Mutating a minibinder against a Mycena metata polyprotein

The target was a sequence from a Mycena metata polyprotein: MKRQVHLRKSSRKKTRPSRRKEDIYPLTAYITINGHRAFTLFDTGCTTDSCSPDFARVANLKVHEITEPVVLQLGTAGSRSKINFGTETRIAYDSLESSEYLDVVNLDRYDAVFGTKYMRKHGISCDLWRNVIRIKGKAAPTLTVLEETVEVERRNAARRAE

The starting binder was: DDLLIIDEKGNLIFIDPNGEPILVSPSESSEEFEKQIIKAIVYFLLYFEKLSDEEARRYYREFIRFMKRNGVSDELIRAFRRLFRIYREEREQQ

The two are predicted to dock like this:
């Protein structure tokens, strides 16, 4: 049985405080995956590295079905994804080149998500104060808020065209 | 077909995916004008794959000139230059 929660509400509605884009945008970068540019989120709340099925197709990744599907939560709270597919591919980012395993899972906004596995493996830190991704302390290419805004809106426009 | 035109009054006209013209006028408020510039950049990059290298460079130069003439922020201009370079370099590698 679901427990009912009662909220204490005031008698008057209030306007949600405005939020500046530079305060709410996560850290993103373009990463090269199998020679193709991927719009990529760096997410410290994600325990796996992943790419979208659409990107896997565009980048010609060799995708395989895994024998024991897992359920993974991508982020703090929200959607859960059943992981049925994976791929192993070459990834290049700034000074880094490596073979990485990616789960293939639906992603709404990004081509790829790098989680704690990739970041710990390569000494990556997320500097939200300076809006920069660092590899072993050195600044790496990071999208600015404006560049990310343009990329997100471009992707939204592409979806609406069909 | 031209996807981006600077008219004689100094307005930028951009054709959206449905064939509808989008007018970007410097006479708009500063905030609205920059929103329209971002939208135009979005559509330029969306159509980039359909442009020849010569067309893309021509429209890029016209767009940069328009933004500088009309006082668009240096931050936004730098963002567009960086994104354009990234898109061109990806095409050249393929």
């Amino acid at each position: 049985m679901k427990r009912q929660v009662h909220l204490r509400k005031s008698s008057r509605k209030k306007t949600r405080p405005s939020r500046r884009k530079e305060d709410i945008y996560p850290l993103t970068a373009y990463i090269t995956i199998n020679g193709h540019r991927a719009f990529t989120l760096f997410d410290t709340g994600c325990t796996t590295d992943s790419c979208s099925p659409d990107f896997a197709r565009v980048a010609n990744l060799k995708v395989h079905e895994i024998t024991e599907p897992v359920v993974l939560q991508l982020g703090t709270a929200g959607s859960r994804s059943k992981i049925n597919f994976g791929t192993e591919t070459r990834i290049a980012y700034d000074s880094l080149e490596s073979s990485e395993y990616l789960d293939v899972v639906n992603l709404d906004r990004y081509d790829a998500v790098f989680g704690t596995k990739y970041m710990r493996k390569h000494g990556i830190s997320c500097d939200l104060w300076r809006n920069v991704i660092r590899i072993k302390g050195k600044a790496a290419p990071t999208l600015t808020v404006l560049e990310e805004t343009v990329e997100v809106e471009r992707r939204n426009a592409a979806r609406r065209a069909e | 077909d031209d996807l981006l035109i600077i008219d004689e009054k100094g307005n930028l006209i951009f054709i959206d995916p449905n064939g509808e013209p989008i007018l970007v006028s410097p006479s708009e408020s500063s905030e609205e004008f920059e929103k329209q510039i971002i939208k135009a950049i979005v559509y330029f990059l969306l159509y980039f794959e359909k442009l020849s290298d010569e067309e893309a460079r021509r429209y890029y130069r016209e767009f940069i000139r328009f933004m500088k003439r009309n006082g668009v922020s240096d931050e936004l201009i730098r963002a567009f230059r960086r994104l354009f370079r990234i898109y061109r370099e990806e095409r050249e590698q393929q």

All structures and outcomes here were computationally predicted, not measured.

The first step, L51M, changed a binder loop leucine that made no lasting contact with the target. The resulting complex was predicted to be tighter than the starting one, and this variant became the current lead. Met51 also stayed clear of the target, so the contacts did not explain the gain.

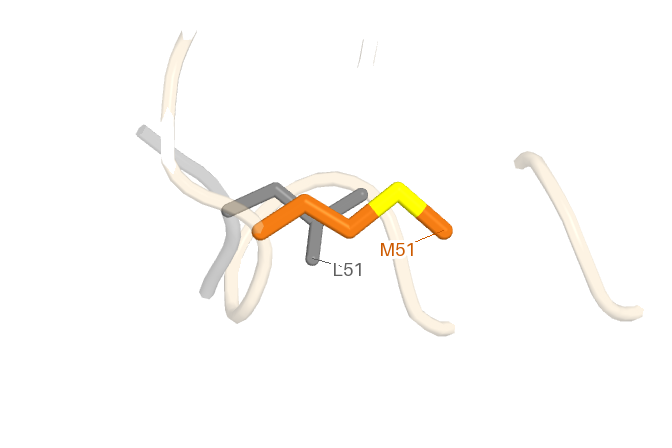
L51M, with the old side chain gray and the new one orange; target residues, blue in these close-ups, are too distant to appear. Here and below, any dashes link polar atoms that lie close in one sampled model; the text goes by what most predictions agree on, which may be fewer bonds.

Next came I86Y and Y87D in binder helix 3. Ile86 had rested on target Tyr30, while Tyr87 lay against target Arg37 and Arg154 and hydrogen-bonded to Glu151 and Arg154. Relative to the current lead, the pair strengthened the predicted interaction, and both were kept. Tyr86 retained the Tyr30 contact and added a backbone hydrogen bond to Arg37. Asp87 formed salt bridges with both arginines, while binder Glu90 lost its own to Arg37. A carboxylate between positive charges plausibly helped, though the mutations were not separated.

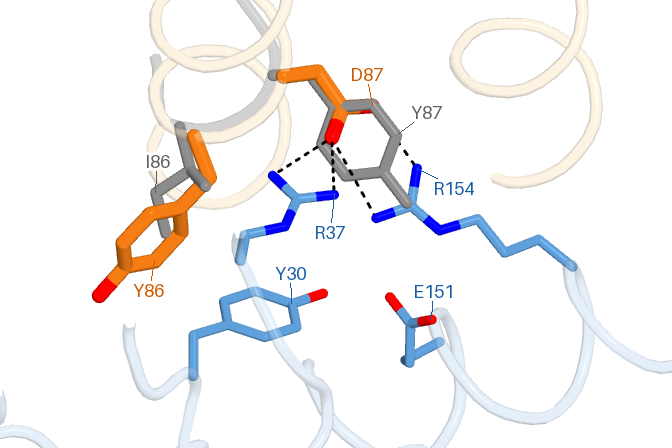
Y87D and I86Y with target Tyr30, Arg37, Glu151 and Arg154.

The next step combined I41R, V42S, A79D and R82M. In binder helix 1, Ile41 and Val42 had covered target Val150, with Val42 also reaching Glu153 and Arg154. Binder Ala79 and Arg82 met target Glu147, the arginine forming a salt bridge and also bonding to the Thr142 backbone. Predicted binding was strongly disfavoured, and the variant could not be placed reliably. Polar groups over Val150, or an acid beside Glu147 with the neighbouring positive charge gone, could have been responsible.

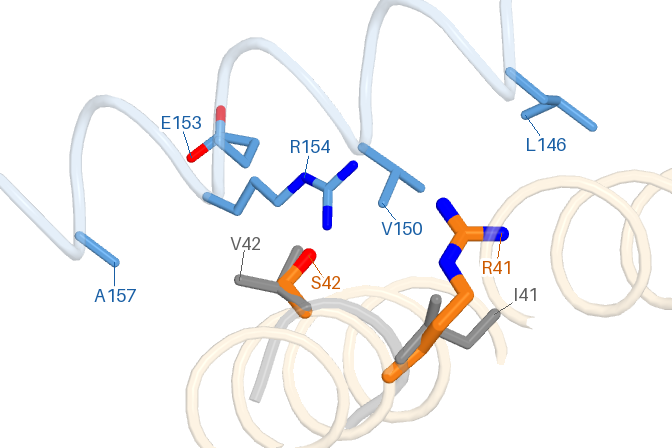
V42S and I41R laid onto the earlier pose, near target Val150, Glu153 and Arg154.

V42E and L45W followed, replacing that same valine and a binder leucine that only grazed target Val150 and Arg154. Predicted affinity fell far below that of the current lead, and no dependable binding mode emerged. Glutamate may have been repelled by target Glu153, or tryptophan may have crowded the target helix.

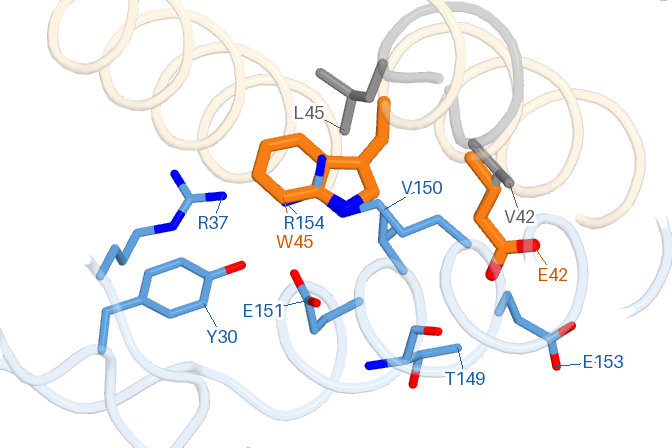
V42E and L45W laid onto the earlier pose, near target Val150, Glu153 and Arg154.

R82I and Q93T replaced the binder arginine that engaged target Glu147 and Thr142, and a glutamine that brushed target Gly35. The modelled complex was much looser than with the current lead. Thr93 still brushed Gly35. Ile82 leaned on Glu147 but offered neither salt bridge nor hydrogen bond, and binder Ala79 lost contact with that glutamate. Removing the charge pair seemed the likelier cause.

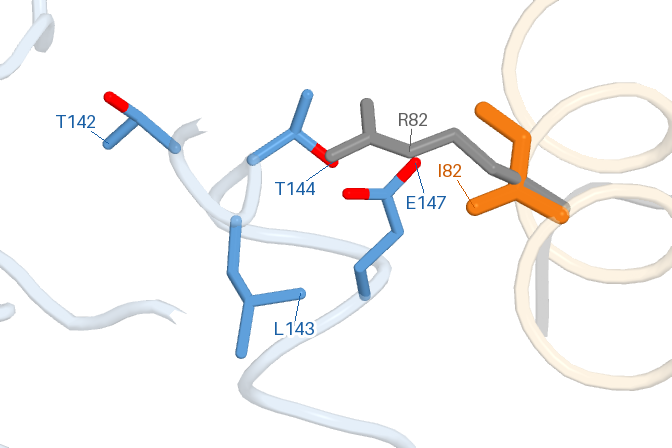
R82I with target Thr142 and Glu147.

Then came I22L, V42G, L46A and Y86L. Binder Ile22 lay in a strand off the interface, Val42 sat on target Val150, Glu153 and Arg154, Leu46 on Arg154 and Ala158, and Tyr86 on Tyr30. Together they made the computed interaction stronger, giving a new current lead. Leu22 stayed off the interface, Gly42 merely skimmed the target, Ala46 added target Ala157, and Leu86 lay against Tyr30 and Arg37, keeping the backbone hydrogen bond. Binder Ile38 now reached target Thr149 and Val150, although Arg82 lost its bond to Thr142. Smaller side chains may have let helix 1 settle closer, but no mutation could be credited alone.

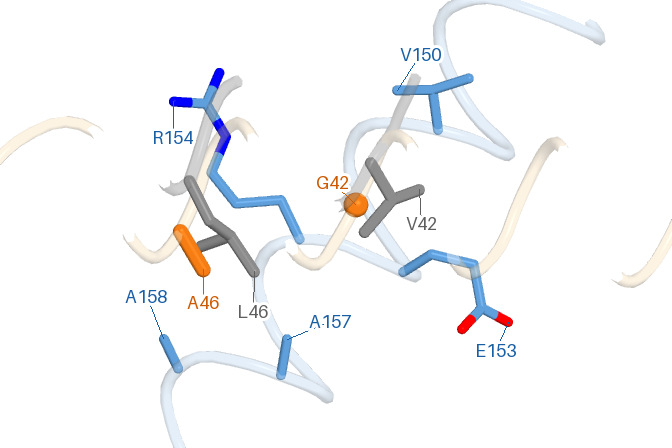
V42G and L46A with target Val150, Glu153, Arg154, Ala157 and Ala158.

The following step made A46Y, R82V, L83Y and E90Y. Binder Ala46 had nestled against target Arg154, Ala157 and Ala158, Arg82 paired with Glu147, Leu83 contacted Tyr30, Glu147 and Val150, and Glu90 grazed Arg37. This variant was heavily disfavoured in the prediction. Tyr46 traded Arg154 for target Ala161, Tyr83 hydrogen-bonded to Tyr30 and the Glu147 backbone, and Tyr90 remained peripheral. Val82 left the target, and binder Leu86 lost Tyr30. The new bonds apparently could not offset the missing salt bridge or added bulk.

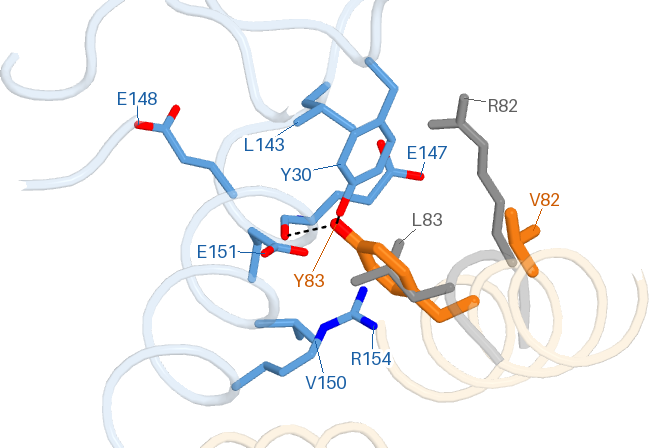
L83Y and R82V with target Tyr30, Glu147 and Val150.

A79N and E90D altered the binder alanine seated on target Leu146 and Glu147, and the glutamate grazing Arg37. Predicted affinity declined from the current lead. Asp90 gained a salt bridge to Arg37, but Asn79 lost Leu146, and binder Arg82 and Leu83 no longer packed against Glu147. The larger, polar asparagine probably disturbed a close fit.

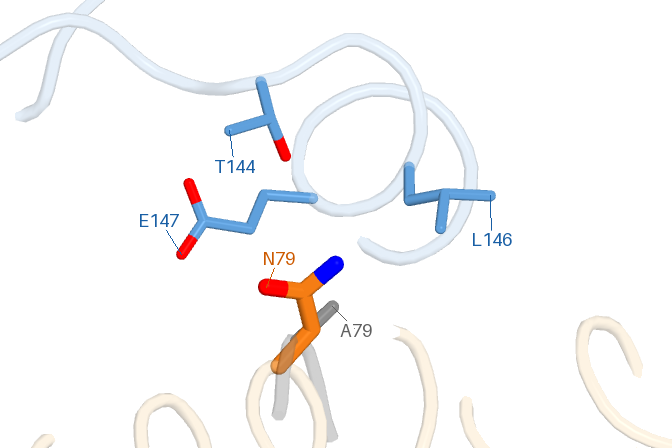
A79N with target Leu146 and Glu147.

Y43N replaced a binder tyrosine that lay over target Ala157 and Arg160 and hydrogen-bonded to the arginine. The predicted complex was about as tight as before, and the current lead stood. Asn43 kept the hydrogen bond without the packing, suggesting that the ring was dispensable.

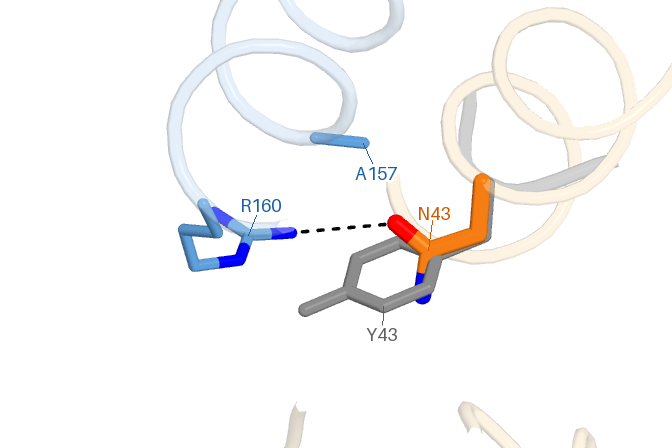
Y43N with target Ala157 and Arg160.

F33L changed a residue of binder helix 1 with no persistent target contact. It made the modelled interaction neither stronger nor weaker and was not kept. Leu33 was equally uninvolved, and binder Tyr43 stopped packing against target Arg160 at no evident cost.

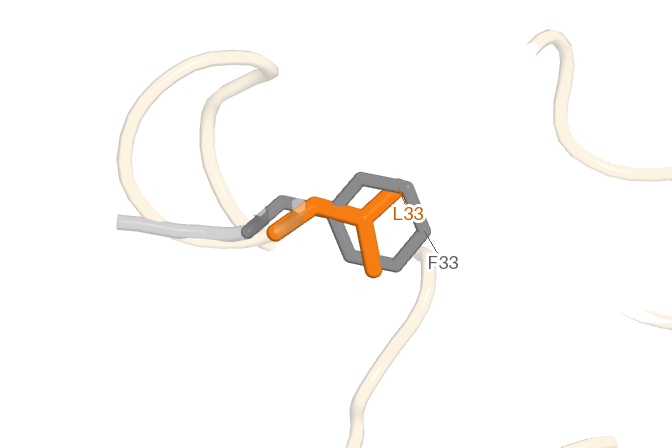
F33L, with no target residue near enough to draw.

D87V replaced the binder aspartate bridging target Arg37 and Arg154. Under this variant, predicted binding was disfavoured. Val87 only brushed Arg154, and a restored salt bridge from binder Glu90 to Arg37 did not compensate. This lone mutation gave the clearest evidence that the aspartate mattered, presumably by pairing with both arginines.

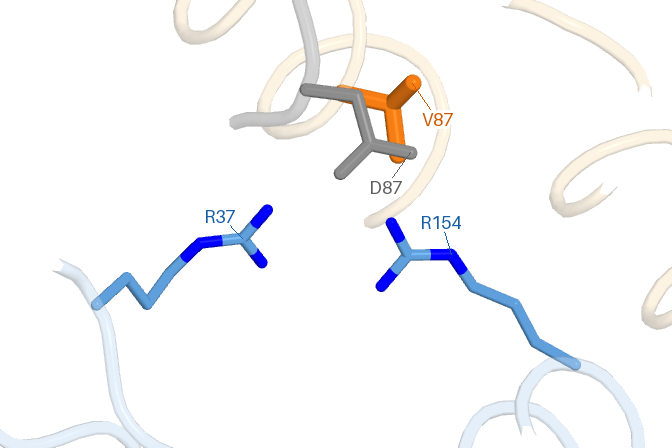
D87V with target Arg37 and Arg154.

L76M changed a binder leucine resting on target Leu146. Predicted affinity did not depart from the current lead, which was retained. Met76 held the contact, and binder Ile38 also reached Leu146. Either hydrophobic side chain seemed adequate.

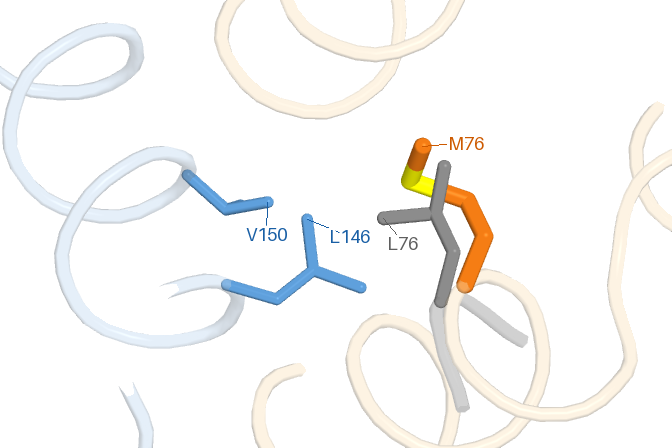
L76M with target Leu146 and Val150.

G42S, Y43E, L76I and A79K came together. Binder Gly42 had skimmed the target helix around Val150 and Glu153, Tyr43 engaged Ala157 and Arg160, Leu76 met Leu146, and Ala79 met Leu146 and Glu147. The complex was expected to be far looser, and its geometry was uncertain. Lysine might have paired with Glu147, but was perhaps too large for the alanine's place; the other mutations could also have contributed.

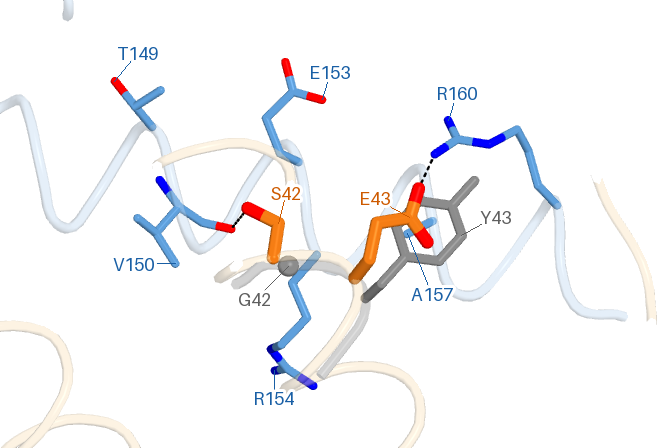
G42S and Y43E with target Val150, Glu153, Ala157 and Arg160.

L86I swapped the binder leucine on target Tyr30 and Arg37 for its isomer. The computed interaction was essentially unchanged, so leucine stayed. Ile86 kept the packing but lost the backbone hydrogen bond, while binder Glu90 regained its salt bridge to Arg37. Hydrophobic cover appeared to matter more than exact shape.

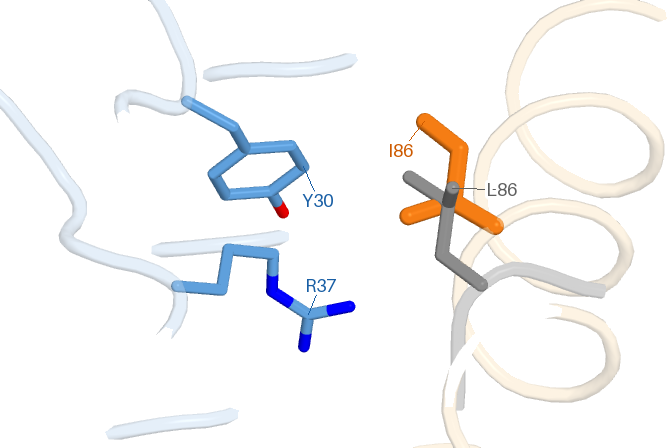
L86I with target Tyr30 and Arg37.

A79G removed the binder methyl group lying against target Leu146 and Glu147. Interaction was predicted to be less favourable than with the current lead. Gly79 only grazed Glu147, and binder Leu86 lost its packing on target Arg37. The methyl probably filled a small space, and glycine may also have destabilised helix 3.

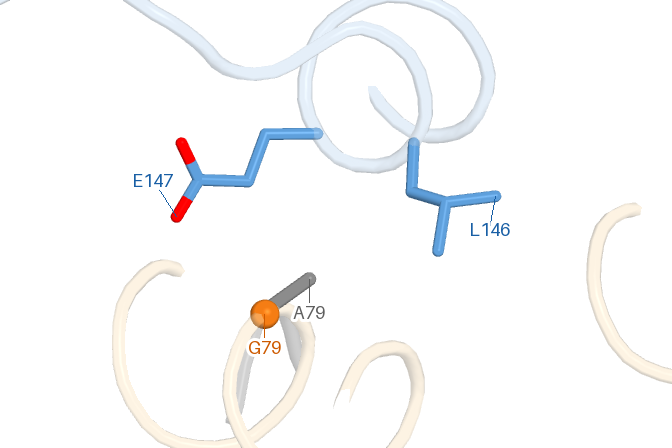
A79G with target Leu146 and Glu147.

Another step combined Y43N, A46G, L83D and D87Y. Binder Tyr43 had engaged target Ala157 and Arg160, Ala46 the stretch from Arg154 to Ala158, Leu83 the patch of Tyr30, Glu147 and Val150, and Asp87 both Arg37 and Arg154. Modelled affinity dropped below the current lead. Asn43 kept its hydrogen bond, Gly46 made only glancing contacts, and Asp83 abandoned the leucine's patch. Tyr87 hydrogen-bonded to Arg154, but the salt bridges were gone. Since Y43N alone had been neutral, the other losses probably outweighed a new salt bridge from binder Asp16 to target Arg160.

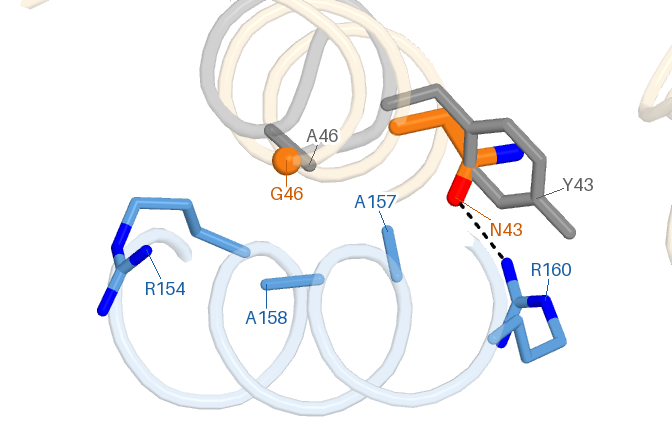
A46G and Y43N with target Arg154, Ala157, Ala158 and Arg160.

K39A, L45Y, E75F and D87E followed. Binder Lys39 had sat near the like charge of target Arg160, Leu45 on Arg154, Glu75 on Leu146, and Asp87 between Arg37 and Arg154. The predicted complex was much looser, with no trustworthy arrangement. The cause was unclear, though the new aromatic rings may have crowded the interface, or the longer acid fitted poorly.

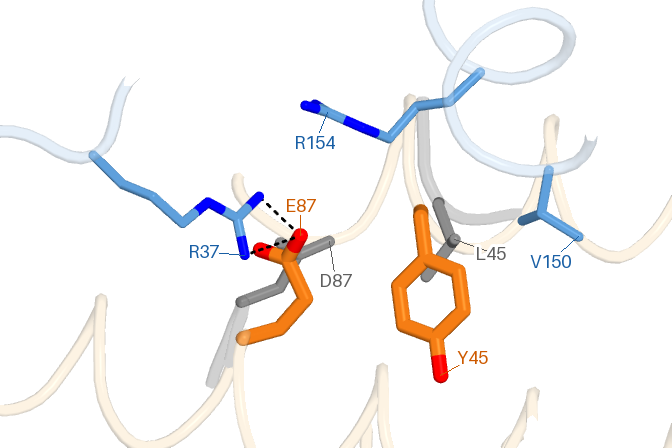
D87E and L45Y with target Arg37, Val150 and Arg154.

K39H, Y43R, E75R and R82K replaced binder Lys39 and Tyr43 near target Arg160, Glu75 on Leu146, and Arg82 on Glu147. Relative to the current lead, they left the predicted interaction about the same and were not adopted. His39 hydrogen-bonded to target Glu153, Arg43 kept Ala157 but brought positive charge near Arg160, and Arg75 still lay on Leu146. Lys82 preserved the salt bridge, suggesting that either basic residue could serve.

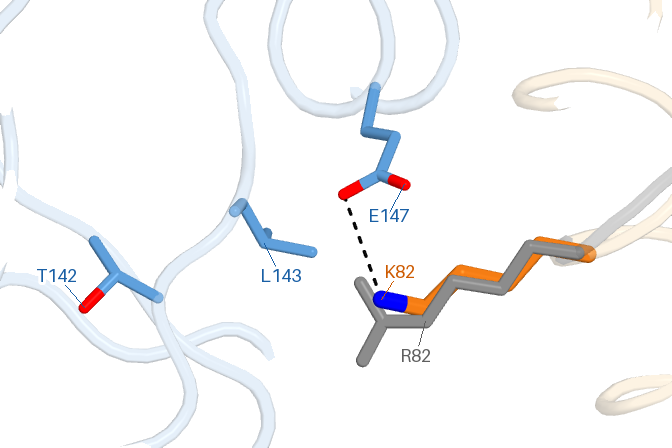
R82K with target Thr142, Leu143 and Glu147.

The best design carried I22L, V42G, L46A, L51M, I86L and Y87D, and was predicted to bind far better than the start, through a confidently modelled interface: DDLLIIDEKGNLIFIDPNGEPLLVSPSESSEEFEKQIIKAIGYFLAYFEKMSDEEARRYYREFIRFMKRNGVSDELIRAFRRLFRLDREEREQQ

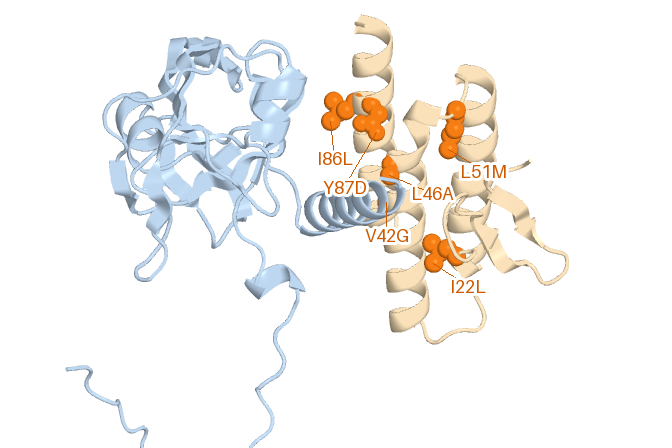
The final complex, with the target pale blue, the binder pale orange and side chains that differ from the start as orange spheres.

The predictions favoured a binder that laid helices 1 and 3 along the target helix from Leu146 to Ala161, with complementary charges at two sites. Binder position 87 did best with aspartate, facing target Arg37 and Arg154. Position 82 favoured arginine or lysine against target Glu147; every variant with a neutral residue there fared far worse, though each carried other mutations.

They also favoured hydrophobic cover: binder Ile38 and Ile41 on target Val150, leucine or methionine at 76 on Leu146, Leu83 between Tyr30 and Val150, and leucine or isoleucine at 86 on Tyr30. Close approaches suited small residues, with alanine at binder position 79 and, as part of a combined change, glycine at 42 and alanine at 46. Binder position 43 was more permissive. Stripping either charge pair or replacing Ala79 was disfavoured, as were the combinations that put serine or glutamate at 42, aspartate or tyrosine at 83, or aromatic rings at 45 or 46.